Designing a minibinder against a Rhodococcus anti-sigma-factor antagonist

The surface covered by the binder was formed by two helical stretches and neighbouring loops of an anti-sigma-factor antagonist from Rhodococcus, with hydrophobic side chains bordered by charged ones. All structures and binding outcomes here were predicted in silico, and none was measured.

Target sequence: MTVPQRIAAQVDSVPSGWSARPIRSDIPAERAVGAEFSAQKIEPDLVWIDVRGEIDIRNAHALHAFTHRQLEESIRMVVDLGAVEFFGAAGLSVFDDLDERARALNVRWALLSGRPVERLLRVADEAIAAKACKTREAALAAVAPVT

Starting binder, 94 residues: GKKKKRKKVKKLLKEAKKLSKKNKDKELKKFVKAFEKTLPKLLKKNVEEALEKLAEKAGKNRKLIKIIALLIQILEDDVADFDFEEELKNIFEQ

A model of the two together, with the target as the first chain:
């Protein structure tokens, strides 16, 4: 690692506008067609993912990628879908894949459901329905540290 | 309104039927037959009973569960016209 070249590349490769923020506490919003995703570490080992807009085939892949990136960097995670205005069938696969990966990584996770998501939970896998919480407090309890 | 929802439900069934022929999928064919049989209940007043019967027929088949999810969204979601035909196509292109 040559210090002058890598320092310059380091500055150029990281967005200057957010580099002063704590790592993973202020993860920048990611925009997709019709939706926006953001994440915040609300405790050192707990990431809270906020999803807004409409989830459908235009953006389910982006939601999948965003949530899996956060999953690999924390041992507790909440996916907050309370502000989602529409949640399509394409989004159901995100939950199944997320649960499978979370089990493999021993990550505790929950989803905070809003009305559009709750309608689909009636047909979701029982394991996924069990991850659904209706309030912030219930979601925090579901992912509380084991002691 | 109700007329739009009825047309969308019938269209979803028609497209699922086309996919069952294209894919030679035995479980999809059985599901489509159940869908056709429950259509009167879906269009009138026994929607929840009809959805439960379709869920039983789908079992743990994730593609069929997604078709039921589309049906629920057509029947119960008032949010803007979503492209359920493109969503259906996507289910079977994975």

The binder's fourth helix lay across the target's A89, L120 and V123, while the following loop reached the target's F86 and the fifth helix met its I57. Each candidate was made from the running best and compared with it.

The first candidate changed R to N at position 62 and V to T at position 79. The arginine had formed a salt bridge with the target's D96, and the loop valine had rested on the target's F86. With both mutations, binding was expected to decrease, and the starting design stayed. No reliable complex emerged. Losing either the charge or the hydrophobic contact could have been responsible.

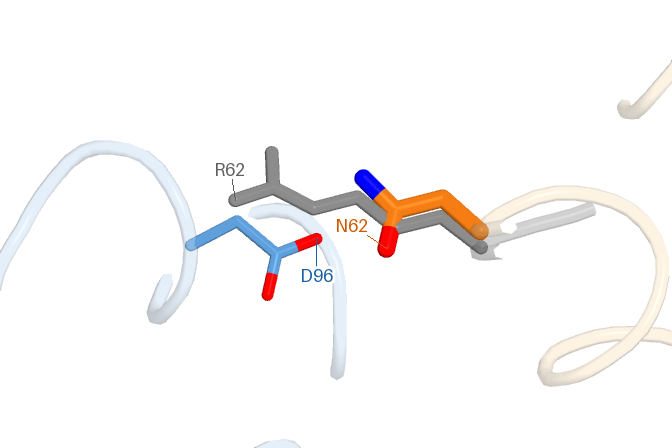
R to N at position 62 beside D96, with the old side chain gray, the new one orange and target residues blue. Only one of the repeated predictions is pictured each time, with dashes for its possible hydrogen bonds; the discussion ignores those that don't recur across predictions.

Next came R to K at position 62, opposite the target's D96, and I to V at position 68, against the target's V123, both in the fourth helix. The modelled association seemed to improve, and this became the running best. Both contacts survived, and the binder's D77 now touched the target's R119. The smaller residues preserved charge and hydrophobic character, though neither could be credited alone.

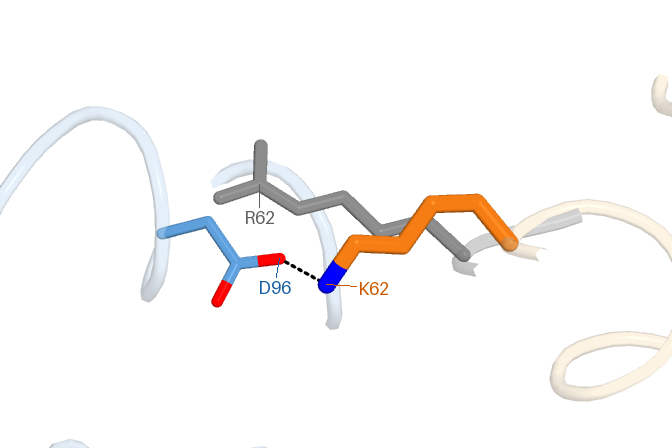
R to K at position 62, with the target's D96.

The change of A to V at position 69 involved a methyl group nestled against the target's A89 and L120. This candidate showed a predicted loss of affinity and was dropped. Valine kept both contacts and also reached the target's L92, but its branched side chain probably crowded a spot where the helix approached closely.

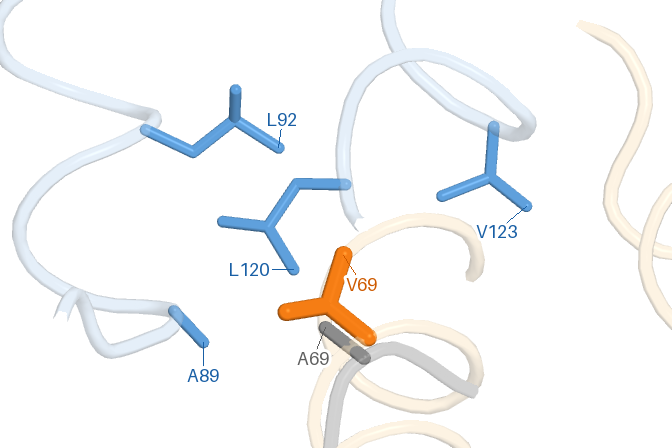
A to V at position 69 among the target's A89, L92, L120 and V123.

Another candidate paired E to M at position 76 with F to M at position 82. The glutamate had made a salt bridge to the target's R122 and a backbone hydrogen bond with its R119, while the loop phenylalanine had leaned on the target's F86. Binding was expected to fall sharply, and the pair was discarded. The binder could not be placed with confidence, perhaps because it had given up an ion pair and an aromatic contact at once.

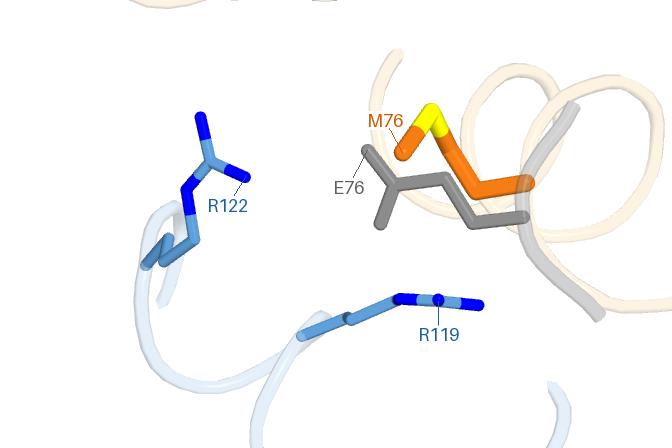
E to M at position 76, with the target's R119 and R122.

The mutation V to L at position 68 revisited the contact with the target's V123. The predicted association seemed to deteriorate, so valine stayed. Leucine still met V123, but the binder's E76 took over a salt bridge to the target's R119 from D77, and its E87 lost a hydrogen bond to the backbone of the target's I57. The longer side chain may have shifted the helix.

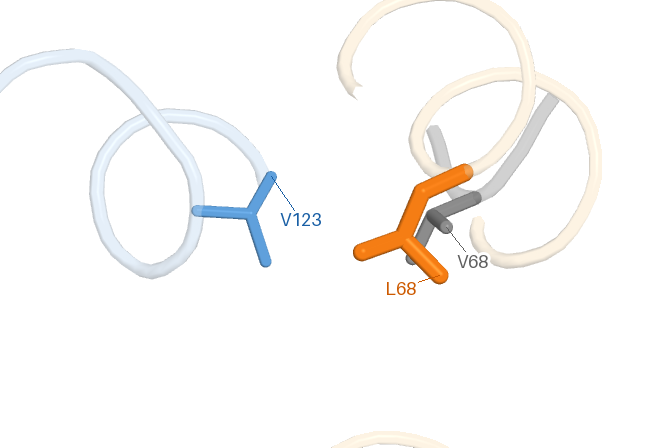
V to L at position 68, with the target's V123.

One helical turn away, I to T at position 65 replaced another residue resting on the target's V123. Computed affinity showed essentially no change, and the running best kept isoleucine. Threonine only grazed V123, suggesting that close packing from this position contributed little.

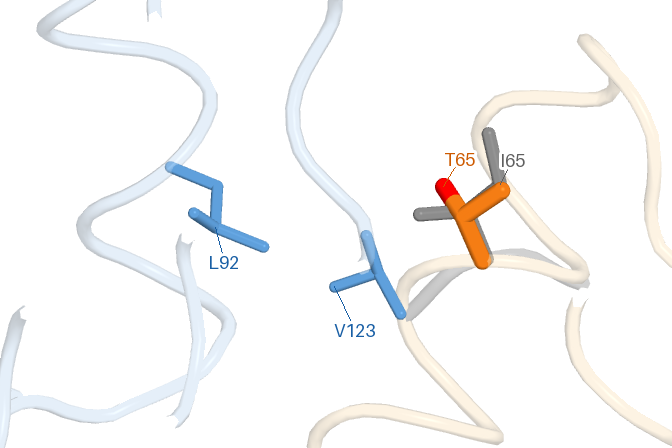
I to T at position 65 near the target's L92 and V123.

Then I to W at position 65 was combined with A to P at position 80, a loop residue that had touched the target's F86. Binding was expected to decrease greatly, and neither mutation was kept. There was no dependable pose. Tryptophan may have been too large beside the target's V123, or proline may have distorted the loop.

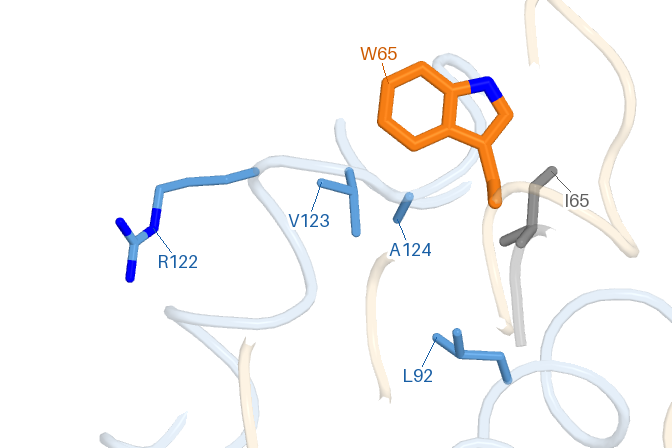
I to W at position 65, with the target's L92, R122, V123 and A124.

The mutation A to N at position 69 returned to the alanine facing the target's A89 and L120. The modelled association seemed to deteriorate severely, and alanine remained. No convincing complex formed. As with valine, extra bulk was a likely problem, here compounded by a polar amide in nonpolar surroundings.

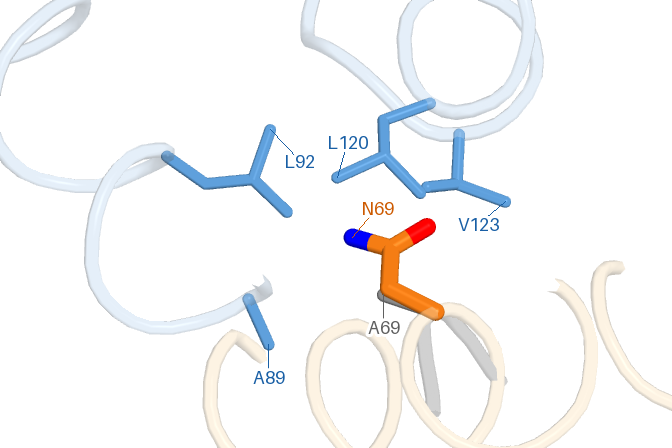
A to N at position 69, laid onto the earlier design's pose, with the target's A89, L92, L120 and V123.

In mid-helix, I to Q at position 72 replaced a side chain lying against the target's R119 and L120. This candidate showed a large predicted loss of affinity and was set aside. Its placement was uncertain. Isoleucine had probably covered the leucine and the aliphatic stem of the arginine in a way that polar glutamine could not.

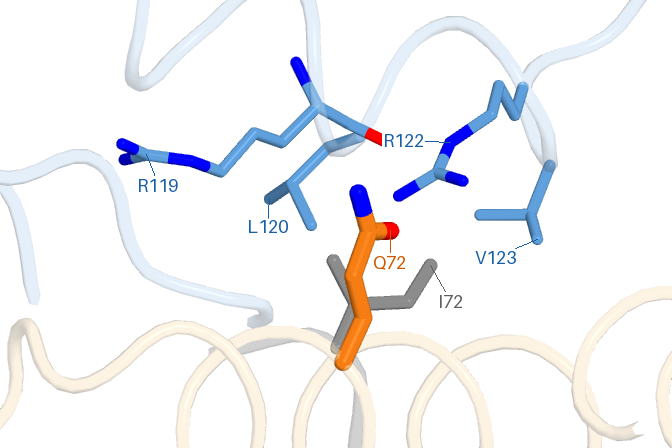
Position 72, I to Q, laid onto the earlier design's pose beside the target's R119, L120, R122 and V123.

In the fifth helix, E to I at position 87 altered a glutamate that touched the target's I57 and hydrogen bonded to its backbone, while sitting near the like charge of the target's D56. Binding was expected to decrease, so glutamate stayed. No trustworthy pose was found. The hydrogen bonding may have been worth more than any relief from repulsion.

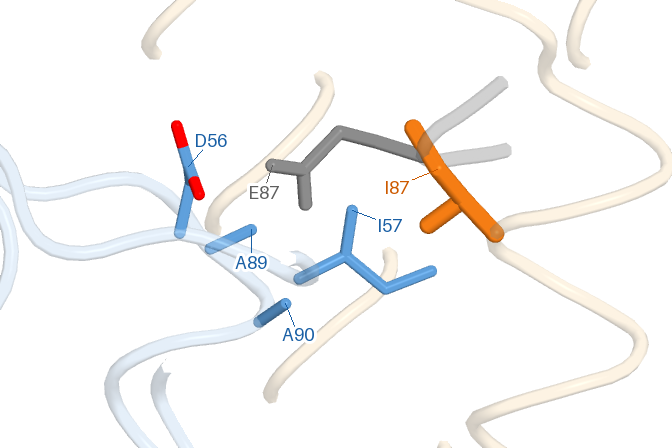
E to I at position 87, with the target's D56, I57, A89 and A90.

The mutation L to I at position 70 concerned a fourth-helix leucine in contact with the target's A89. The predicted association seemed to improve, and isoleucine was carried forward. It scarcely reached A89, while the binder's E87 gained a hydrogen bond to the backbone of the target's A90. The benefit may have been indirect, through a small adjustment between the binder's helices.

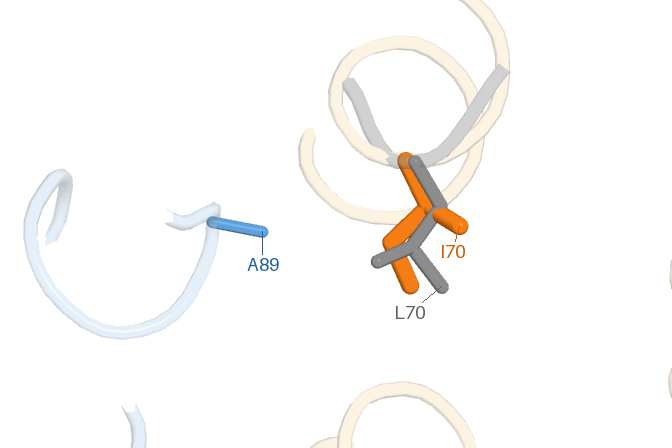
L to I at position 70, with the target's A89.

With I to P at position 72, the mutated residue was one that now spanned the target's R119, L120 and V123. The computed loss of affinity was large, and isoleucine was retained. No pose could be trusted. Like glutamine, proline presumably failed to cover this patch, and it would also have interrupted the helix's backbone hydrogen bonding.

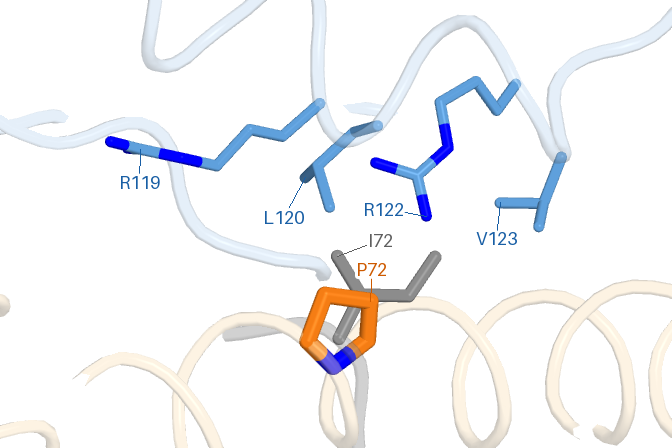
I to P at position 72, laid onto the earlier design's pose, with the target's R119, L120, R122 and V123.

The next candidate joined Q to N at position 73 with D to G at position 77. The glutamine had touched the target's F86, G88 and L120 and hydrogen bonded to the backbone of its F87. The loop aspartate had met the target's F86 and paired with its R119. Binding was expected to increase greatly, and this became the running best.

Asparagine kept the F86 contact and the F87 hydrogen bond. Glycine hardly touched R119, but the binder's D78 took over that salt bridge and its E76 gained a backbone hydrogen bond with R119. The binder's E87 lost its bond to the target's A90 and settled against G88. A shorter amide and a more flexible loop may have allowed a closer fit, though their contributions could not be separated.

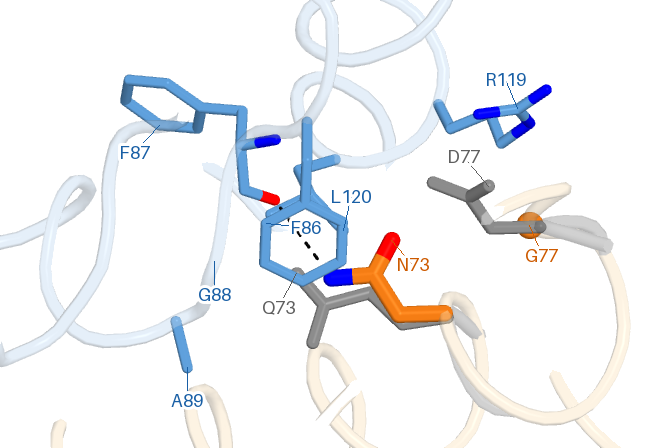
Q to N at position 73 and D to G at position 77, with the target's F86, F87, G88, A89, R119 and L120.

Then came N to Y at position 73, at that bond to the target's F87 backbone, and E to M at position 86, where the binder touched the target's I57. The modelled association seemed to deteriorate badly, and both were dropped. No reliable complex remained. A bulky ring in place of the small amide was a plausible cause, but methionine could not be excluded.

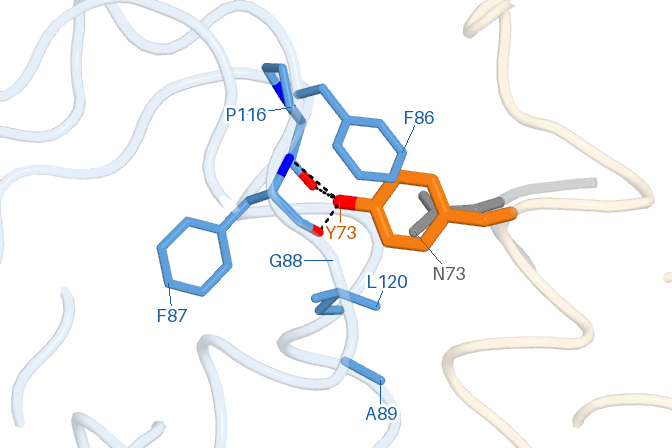
N to Y at position 73, with the target's F86, F87, G88, A89, P116 and L120.

Another pair was E to Q at position 48 and E to A at position 86. The first glutamate, in the third helix, had by now only brushed the target's R122, and the second had rested on the target's I57. The candidate showed a predicted gain in affinity and became the running best. Glutamine hydrogen bonded to R122, while alanine made little contact with I57. The new bond may have helped, as might removing negative charge from the helix facing the target's D56.

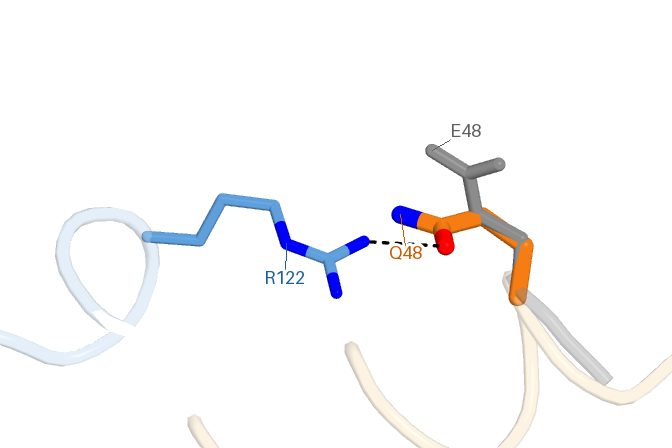
E to Q at position 48, with the target's R122.

A to P at position 86, marginally in contact with the target's I57, was tried with E to A at position 87, which had touched the target's G88 and hydrogen bonded to its A89 backbone. Binding was expected to decrease, and neither was adopted. Proline still only skimmed I57, and alanine made no lasting contact. The binder's N73 picked up a bond to the A89 backbone, but its K66 lost contact with A89. This echoed the earlier removal of E87, although proline may also have strained the helix.

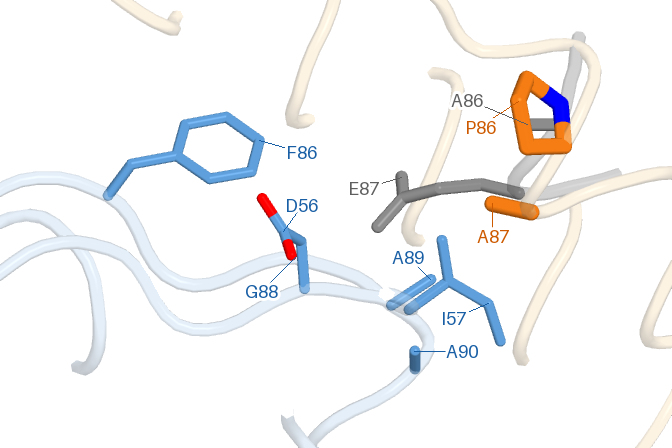
A to P at position 86 and E to A at position 87, with the target's D56, I57, F86, G88, A89 and A90.

K to R at position 4, a first-helix site without steady target contact, accompanied N to D at position 90, which lay against the target's I57. The predicted association seemed to hold, leaving the running best in place. Arginine made no lasting contact either, and aspartate still met I57, so the interface apparently changed little.

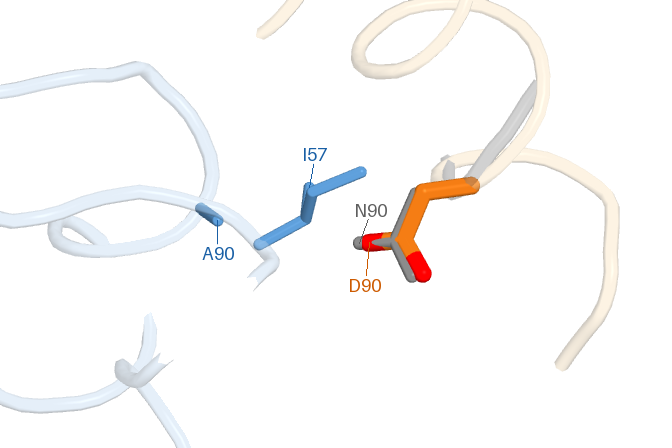
N to D at position 90, with the target's I57 and A90.

The overall best thus carried Q48, K62, V68, I70, N73, G77 and A86. Its interface was modelled with confidence, and it was predicted to bind far better than the starting design.

Final binder: GKKKKRKKVKKLLKEAKKLSKKNKDKELKKFVKAFEKTLPKLLKKNVQEALEKLAEKAGKNKKLIKIVAILINILEGDVADFDFEAELKNIFEQ

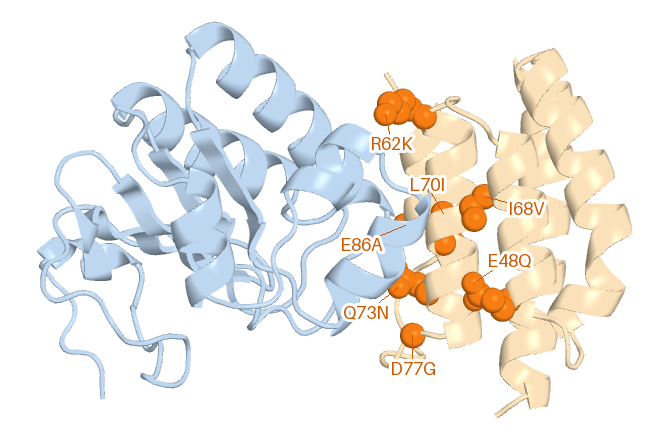
The whole final complex, with the target pale blue, the binder pale orange and side chains that differ from the start as orange spheres.

For this target, the predictions favored a helix fitted closely over its A89, L120 and V123, with small alanine at binder position 69, hydrophobic isoleucine at 72, valine over leucine at 68 and isoleucine over leucine at 70. Position 65 tolerated threonine. Extra bulk at 69 and glutamine or proline at 72 were the clearest things to avoid, and large aromatics at 65 or 73 were suspect, though tested only in pairs.

Around that core, the favored design offered a positive charge at 62 to the target's D96 and D125, and acids at 76 and 78 to its R122 and R119, with glycine between them. Amides at 48 and 73 bonded to the target's R122 and F87 backbone, respectively, and hydrophobic residues at 79 and 82 covered its F86. Support for these choices came from paired mutations or modelled contacts alone. At 87, the predictions favored keeping glutamate, within hydrogen bonding reach of the target's backbone.